User: The target is the putative HAD-hydrolase yfnB from Lachnospiraceae: MCQLYQTSLGEDCTPIHDALRVCSILHERGYKVSIITNGRSTTQHSRLSHSELTPMISDLFISEELGCQKPKKEFFDAVFSKLQISVSKALVIGDSLTSDIIGGIQYGIDTCWFNPNGSDNTMSQAPTYEIKQLSELLSIL

The starting nanobody, numbered sequentially like the target, is: EVQLVESGGGLVQTGDSLRLSCAASGSTISPSLMAWFRQAPGKQRELVARVWRNGNLDYADFAKVRFTISRDTAKQTVYLQMSSLRPEDTAVYYCAVVASYRAYWGQGTQVTVSS

The two are predicted to dock like this:
Amino acid sequence: MCQLYQTSLGEDCTPIHDALRVCSILHERGYKVSIITNGRSTTQHSRLSHSELTPMISDLFISEELGCQKPKKEFFDAVFSKLQISVSKALVIGDSLTSDIIGGIQYGIDTCWFNPNGSDNTMSQAPTYEIKQLSELLSIL
Amino acid sequence: EVQLVESGGGLVQTGDSLRLSCAASGSTISPSLMAWFRQAPGKQRELVARVWRNGNLDYADFAKVRFTISRDTAKQTVYLQMSSLRPEDTAVYYCAVVASYRAYWGQGTQVTVSS
């Protein structure tokens, strides 16, 4: 079973120890964690290489390397071609309604909106889940 | 604090084998994973293999057939047995451990494979 994860690497001041704990527990439950991100190859590799999450990440998918970006279908086509899992076995987790959540919804992937500040959903469509803390994933999955 | 010490690197020829070791010392209660990464000059650091607390193993595609990760949980030591080495395996090999919700990295050990 595989799980897609997107972090706001430019906002990595959030509690990294929660991310490490949640990823560790989800792995013990049979999930794999990958990162999907819009950005430049050199920047995103550098950000991951400096992140304490590096040892826990299965794959890093970067829009520049794929030649397309979230929320476009082609981005998710490339991701699932590499992961070789069905869409029904994946969850997109992200804080961006306009890239992560709408991209997942349009592709047919379950979505989890990470909304720690309690922002209003400005879209007509709703995510499958909404969480304010990463630890809430442990109750969902 | 956890300290990681890698050993076993060196200069070898194409086709040779090497065994890398990484011993964790300090206040390590129970690692959630232990792993090997590598970084060749001018390239990004990449996963080679990792072993999770529950015994699950992950290998990079290039490593699946030729490399074996194993661990000794009592000694908090992870090993990488590398067989059929090729020049493209030349890199600095890094040990990584996640414990107590923190990631620790070794300083790396150089592996050089000549033709």

Expert: All structures and binding changes here are computed predictions, not measurements.

User: Is R50W+D58E in the nanobody likely to harm binding?

Expert: Yes, it is predicted to be very harmful. In the starting design, our reference, binder R50 hydrogen-bonds to the target backbone at P55 and I57, and binder D58 forms a salt bridge with target K32. The candidate cannot be placed reliably, so its contacts are unknown.

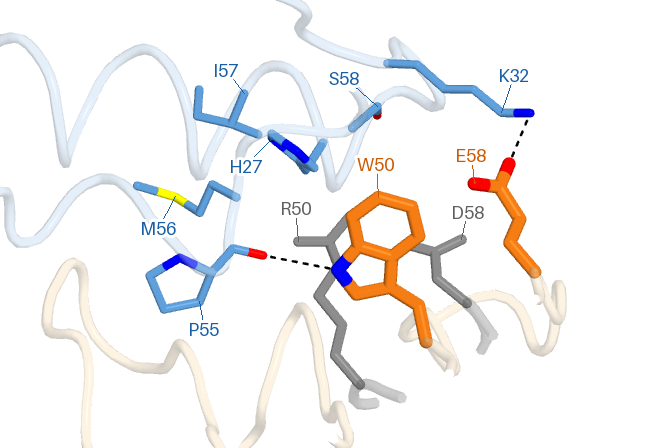
R50W+D58E near target K32, P55 and I57, with old side chains gray, new ones orange and target residues blue. In every panel, a dashed line is a polar contact in that particular model; the text counts only contacts that most of the models share.

User: Does R50G+Y101R gain affinity?

Expert: No, predicted affinity falls sharply. Glycine has no side chain to reach the target backbone, and the binder also gives up the ring lying against target H17, L20 and R21. No dependable binding arrangement emerges.

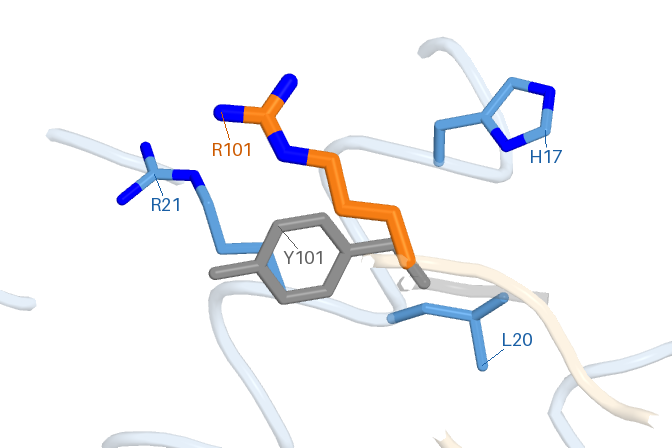
Y101R beside target H17, L20 and R21.

User: Is binding better after M34A+W52Y, or not?

Expert: It is predicted to be worse. Binder W52 hydrogen-bonds to target H27 and rests against H27 and M56; the smaller tyrosine keeps only the H27 packing. Binder Y101 also loses target H17. Binder position 34 makes no lasting contact either way.

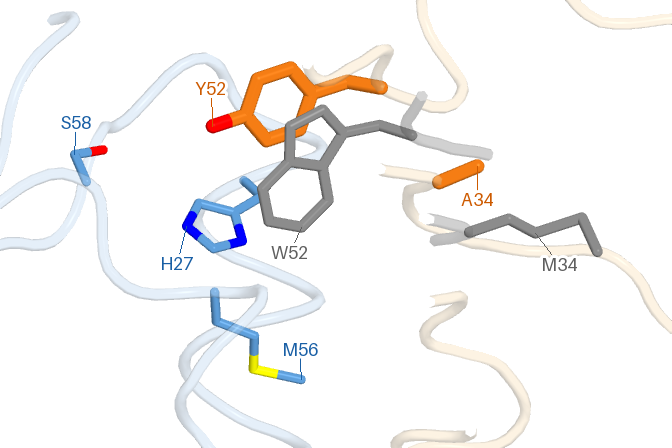
M34A+W52Y with target H27, M56 and S58.

User: Does P31I+N56D help or hurt?

Expert: It helps predicted binding, and this candidate becomes the reference. The contacts do not explain why: before and after, binder position 31 has no stable partner and position 56 only grazes target H27.

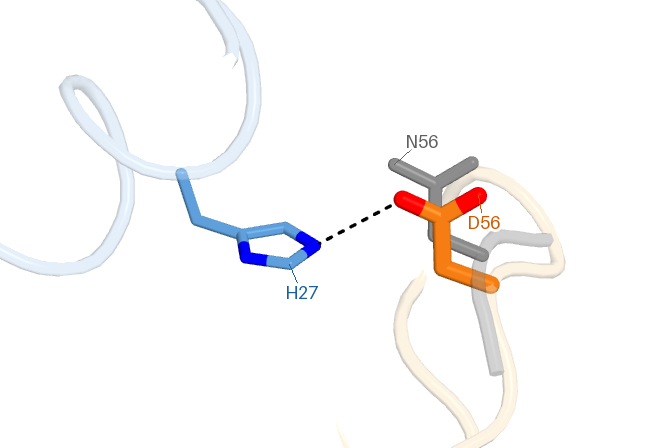
N56D beside target H27.

User: Is S32I+R50Y likely to be harmful?

Expert: Yes, severely, in the prediction. Hydrogen bonds from binder S32 to target S24 and from binder R50 to the target P55 backbone give way to packing. The nanobody shifts, picking up target I25 and H50, while its L33 leaves target M56 and its F37 leaves target T54 and P55.

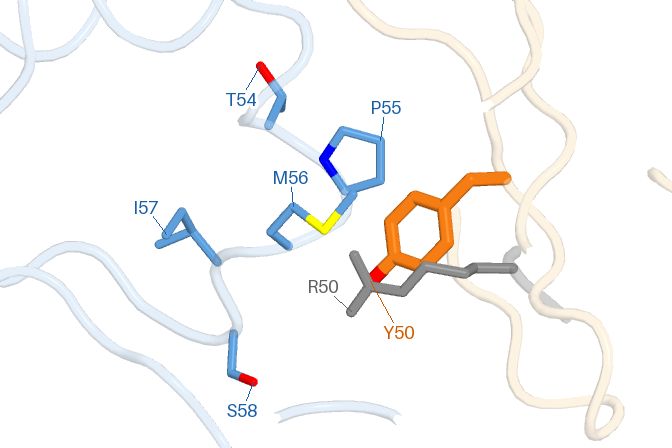
R50Y near target T54, P55 and M56.

User: Does D56E+A103N raise affinity?

Expert: No, it lowers computed affinity. Binder E56 reaches target K32 for a salt bridge, and binder N103 trades alanine's packing against target E52 for a bond to its backbone and contact with P55. However, binder W105 loses target P55, which may outweigh those additions.

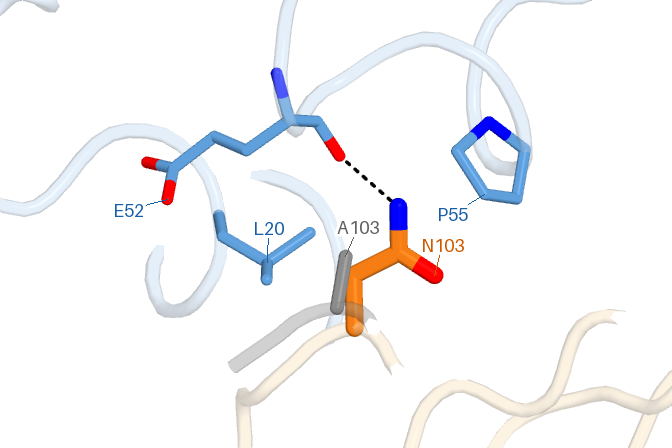
A103N with target L20, E52 and P55.

User: Is binding better after L33V+R50T?

Expert: No, it is modelled as far worse. Both side chains shorten: binder V33 only skims target P55 and M56, where leucine sat snugly, and binder T50 lacks arginine's bond to the target P55 backbone. Reach seems to matter, and a salt bridge gained between binder D58 and target K32 does not compensate.

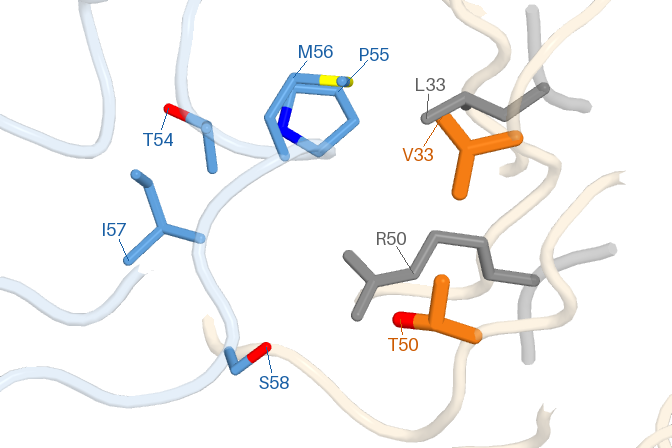
L33V+R50T near target P55, M56 and I57.

User: Does W52Y+R102M help or hurt?

Expert: It hurts predicted binding badly. Tyrosine at binder position 52 again keeps target H27 but loses M56, suggesting that spanning both takes the larger ring. Binder R102 lies against target H17, whereas methionine merely brushes target L20 and E52.

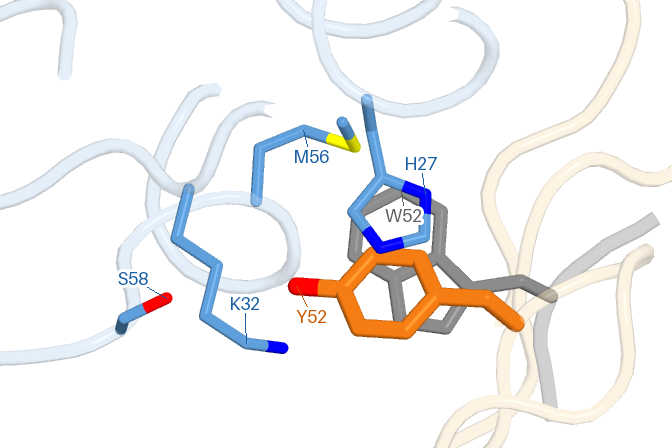
W52Y beside target H27 and M56.

User: Is N54S+D56Y likely to damage binding?

Expert: Yes, a large loss is predicted. Binder position 54 stays in faint contact with target H27, while binder Y56 leaves H27 to hydrogen-bond and pack with target K32. These contacts do not account for the loss.

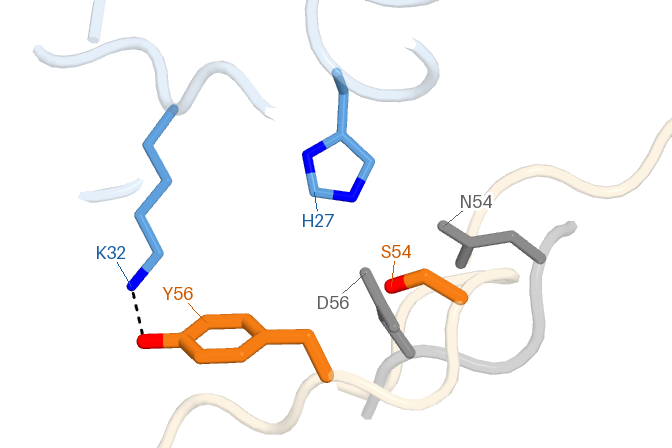
N54S+D56Y with target H27 and K32.

User: Is R50I+Y101L a gain-of-affinity pair?

Expert: No, expected affinity drops steeply. Isoleucine's side chain cannot donate arginine's hydrogen bond to the target P55 backbone, and leucine replaces a ring covering target H17, L20, R21 and S24. The candidate's placement is too uncertain to give new contacts.

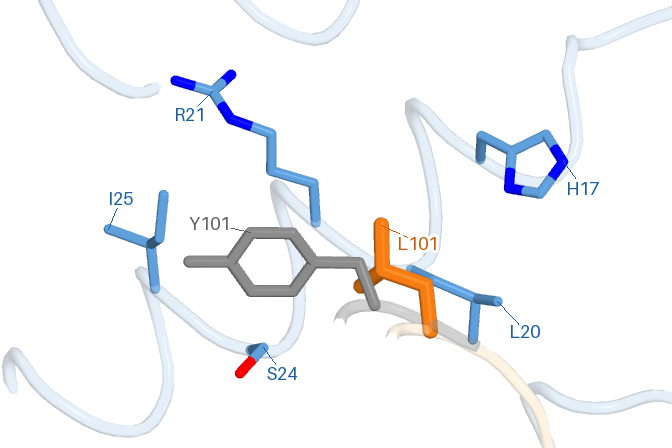
Y101L near target H17, L20, R21 and S24.

User: Does binding improve after S32L+D56H, or not?

Expert: It is predicted to stay about the same, so the reference stands. Binder L32 swaps a hydrogen bond to target S24 for packing against S24 and E28, perhaps an even trade. Binder H56 grazes target K32 instead of H27, and binder Y101 adds target I25.

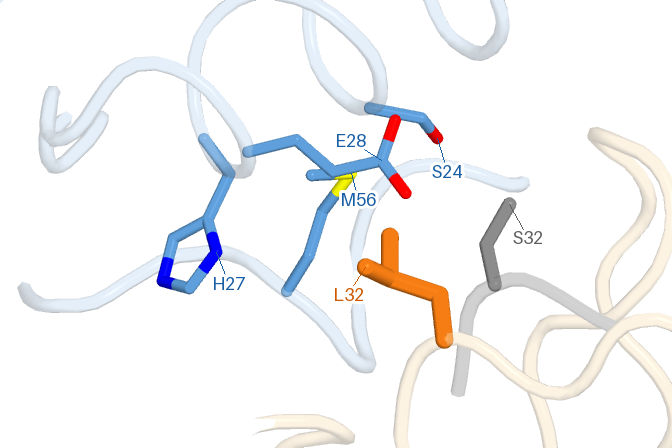
S32L beside target S24, H27 and E28.

User: Does R50H+D56Y help or hurt?

Expert: It hurts greatly in the prediction. Binder H50 keeps the bond to the target P55 backbone, and binder Y56 bonds to target K32. Binder D58 gains a bond to target S58 but sits near target D59, where like charges may repel. D56Y also appears in an earlier large loss, so histidine cannot take sole blame.

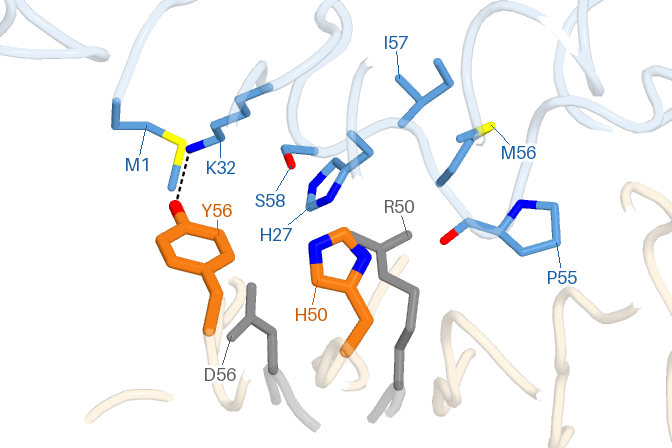
R50H+D56Y with target K32, P55 and S58.

User: Is R53H+N54S likely to be harmful?

Expert: Yes, weaker binding is expected. Binder R53 forms a salt bridge with target E28, which the shorter, mostly uncharged histidine loses. That is a plausible cause, though N54S, still just brushing target H27, may contribute.

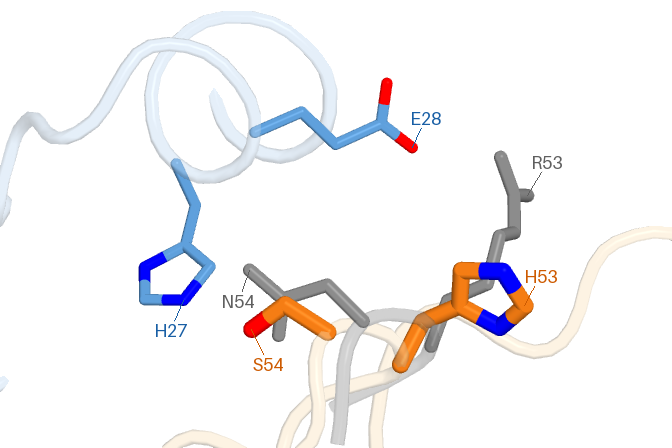
R53H+N54S near target H27 and E28.

User: Does S100T+Y101L increase affinity?

Expert: No, predicted affinity is roughly unchanged, and the reference stays. Binder L101 gives up tyrosine's broad packing and only skims target L20 and E52, while position 100 moves its faint contact from target H17 to L20. A new bond from binder R45 to the target S49 backbone may compensate. This tolerance points to R50I as the likelier problem in R50I+Y101L.

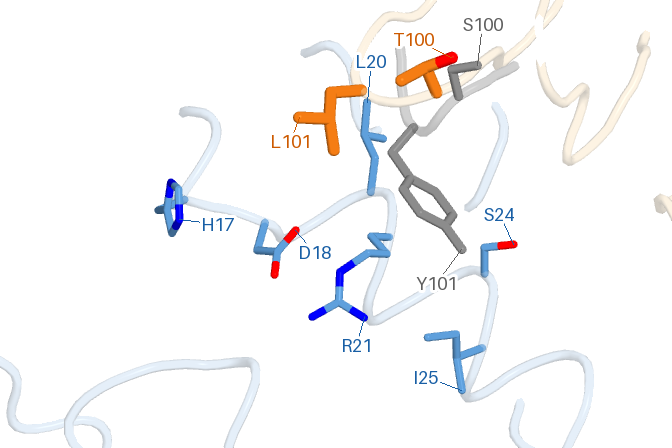
S100T+Y101L with target H17, L20 and R21.

User: Is binding better after D56I+A103S, or not?

Expert: It is computed to be worse. Binder S103 adds hydrogen bonds to target E52 and packing against P55, and binder R50 gains a bond to target S58. Binder I56 loses the light touch on target H27. The contacts offer no clear reason for the decline.

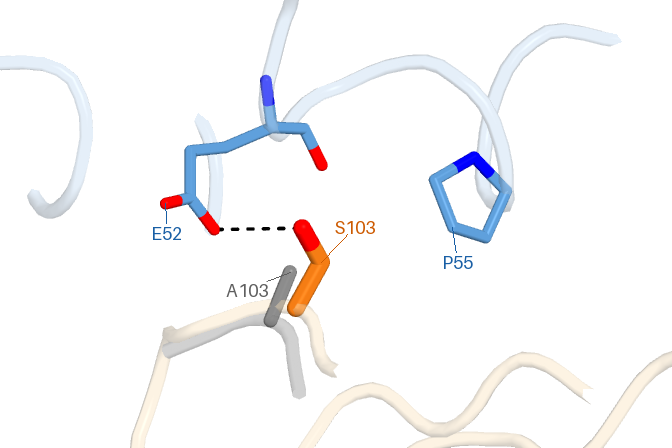
A103S beside target E52 and P55.

User: Does S100N+Y101W help or hurt?

Expert: It helps modelled binding, making this the reference, with P31I+N56D retained. Binder W101 rests on target H17 and R21, dropping tyrosine's contacts with L20 and S24, and binder N100 has no stable partner. Binder R45 gains the bond to the target S49 backbone. Tryptophan's broad ring may suit the flat histidine and arginine groups, but neither substitution is tested alone.

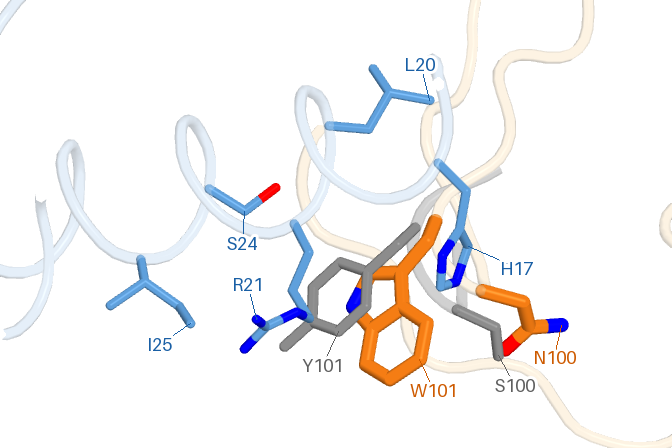
S100N+Y101W near target H17, L20, R21 and S24.

User: Is L33T+R50L likely to harm binding?

Expert: Yes, the predicted harm is large. A small polar threonine replaces the binder leucine against target P55 and M56, and leucine at binder position 50 cannot make arginine's bonds to the target backbone at P55 and I57. No trustworthy complex emerges.

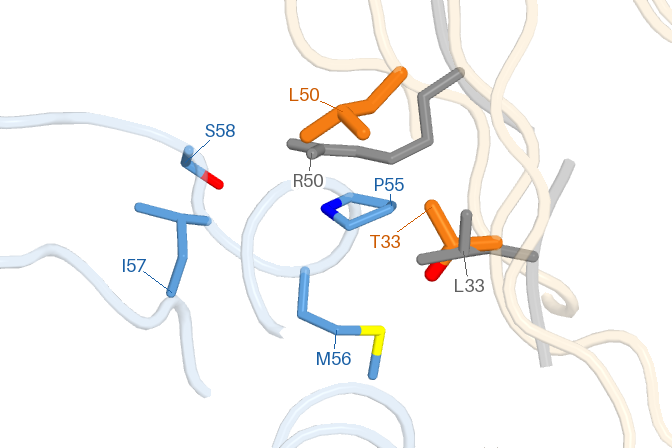
L33T+R50L with target P55, M56 and I57.

User: Does A96V+A103P gain affinity?

Expert: No, computed affinity is about level, so the reference holds. Binder V96 meets target P55 as alanine does. Binder P103 still lies against target E52 but loses the backbone hydrogen bond, consistent with proline lacking an amide hydrogen. Binder R102 also loses its salt bridge to that glutamate, at little apparent cost.

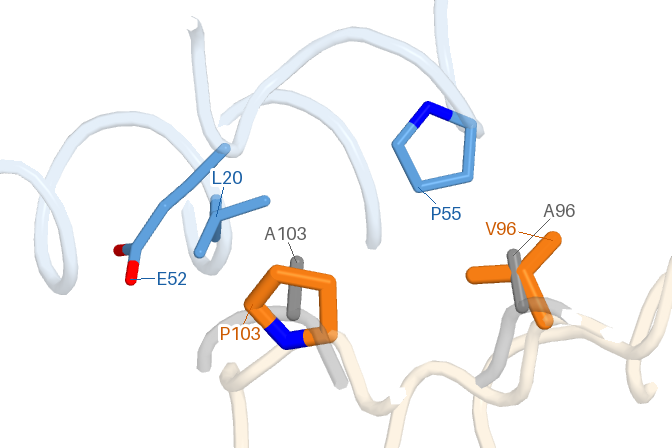
A96V+A103P near target L20, E52 and P55.

User: Which design is best overall, and what does this target want?

Expert: The best carries P31I+N56D+S100N+Y101W and is predicted to bind far better than the start, with moderate confidence in its interface: EVQLVESGGGLVQTGDSLRLSCAASGSTISISLMAWFRQAPGKQRELVARVWRNGDLDYADFAKVRFTISRDTAKQTVYLQMSSLRPEDTAVYYCAVVANWRAYWGQGTQVTVSS

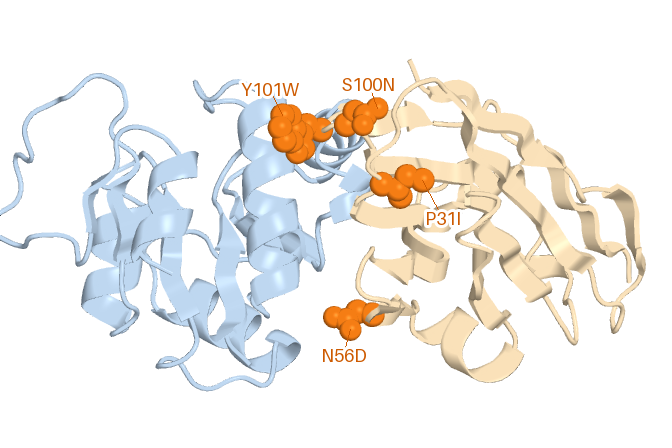
The final complex, with the target pale blue, the binder pale orange and side chains that differ from the start as orange spheres.

The predictions favor a hydrophobic cradle around target T54, P55 and M56, built from binder L33, F37, A96, V98 and W105. Beside it, they favor a long hydrogen-bond donor, binder R50, reaching the target backbone. Every candidate replacing it fares far worse, though each carries a second substitution.

They also favor large aromatics, with binder W52 across target H27 and M56 and binder W101 against target H17 and R21, plus a positive binder R53 facing target E28. Aspartate suits binder position 56 and hydrogen-bonds to target H27 in the final model. Binder I31 and N100 accompany the gains without stable contacts.

The predictions argue against shrinking binder L33 or W52, placing tyrosine at 56, or making A103 polar, all on evidence from paired substitutions. Extra hydrogen bonds or salt bridges do not reliably improve predicted binding here.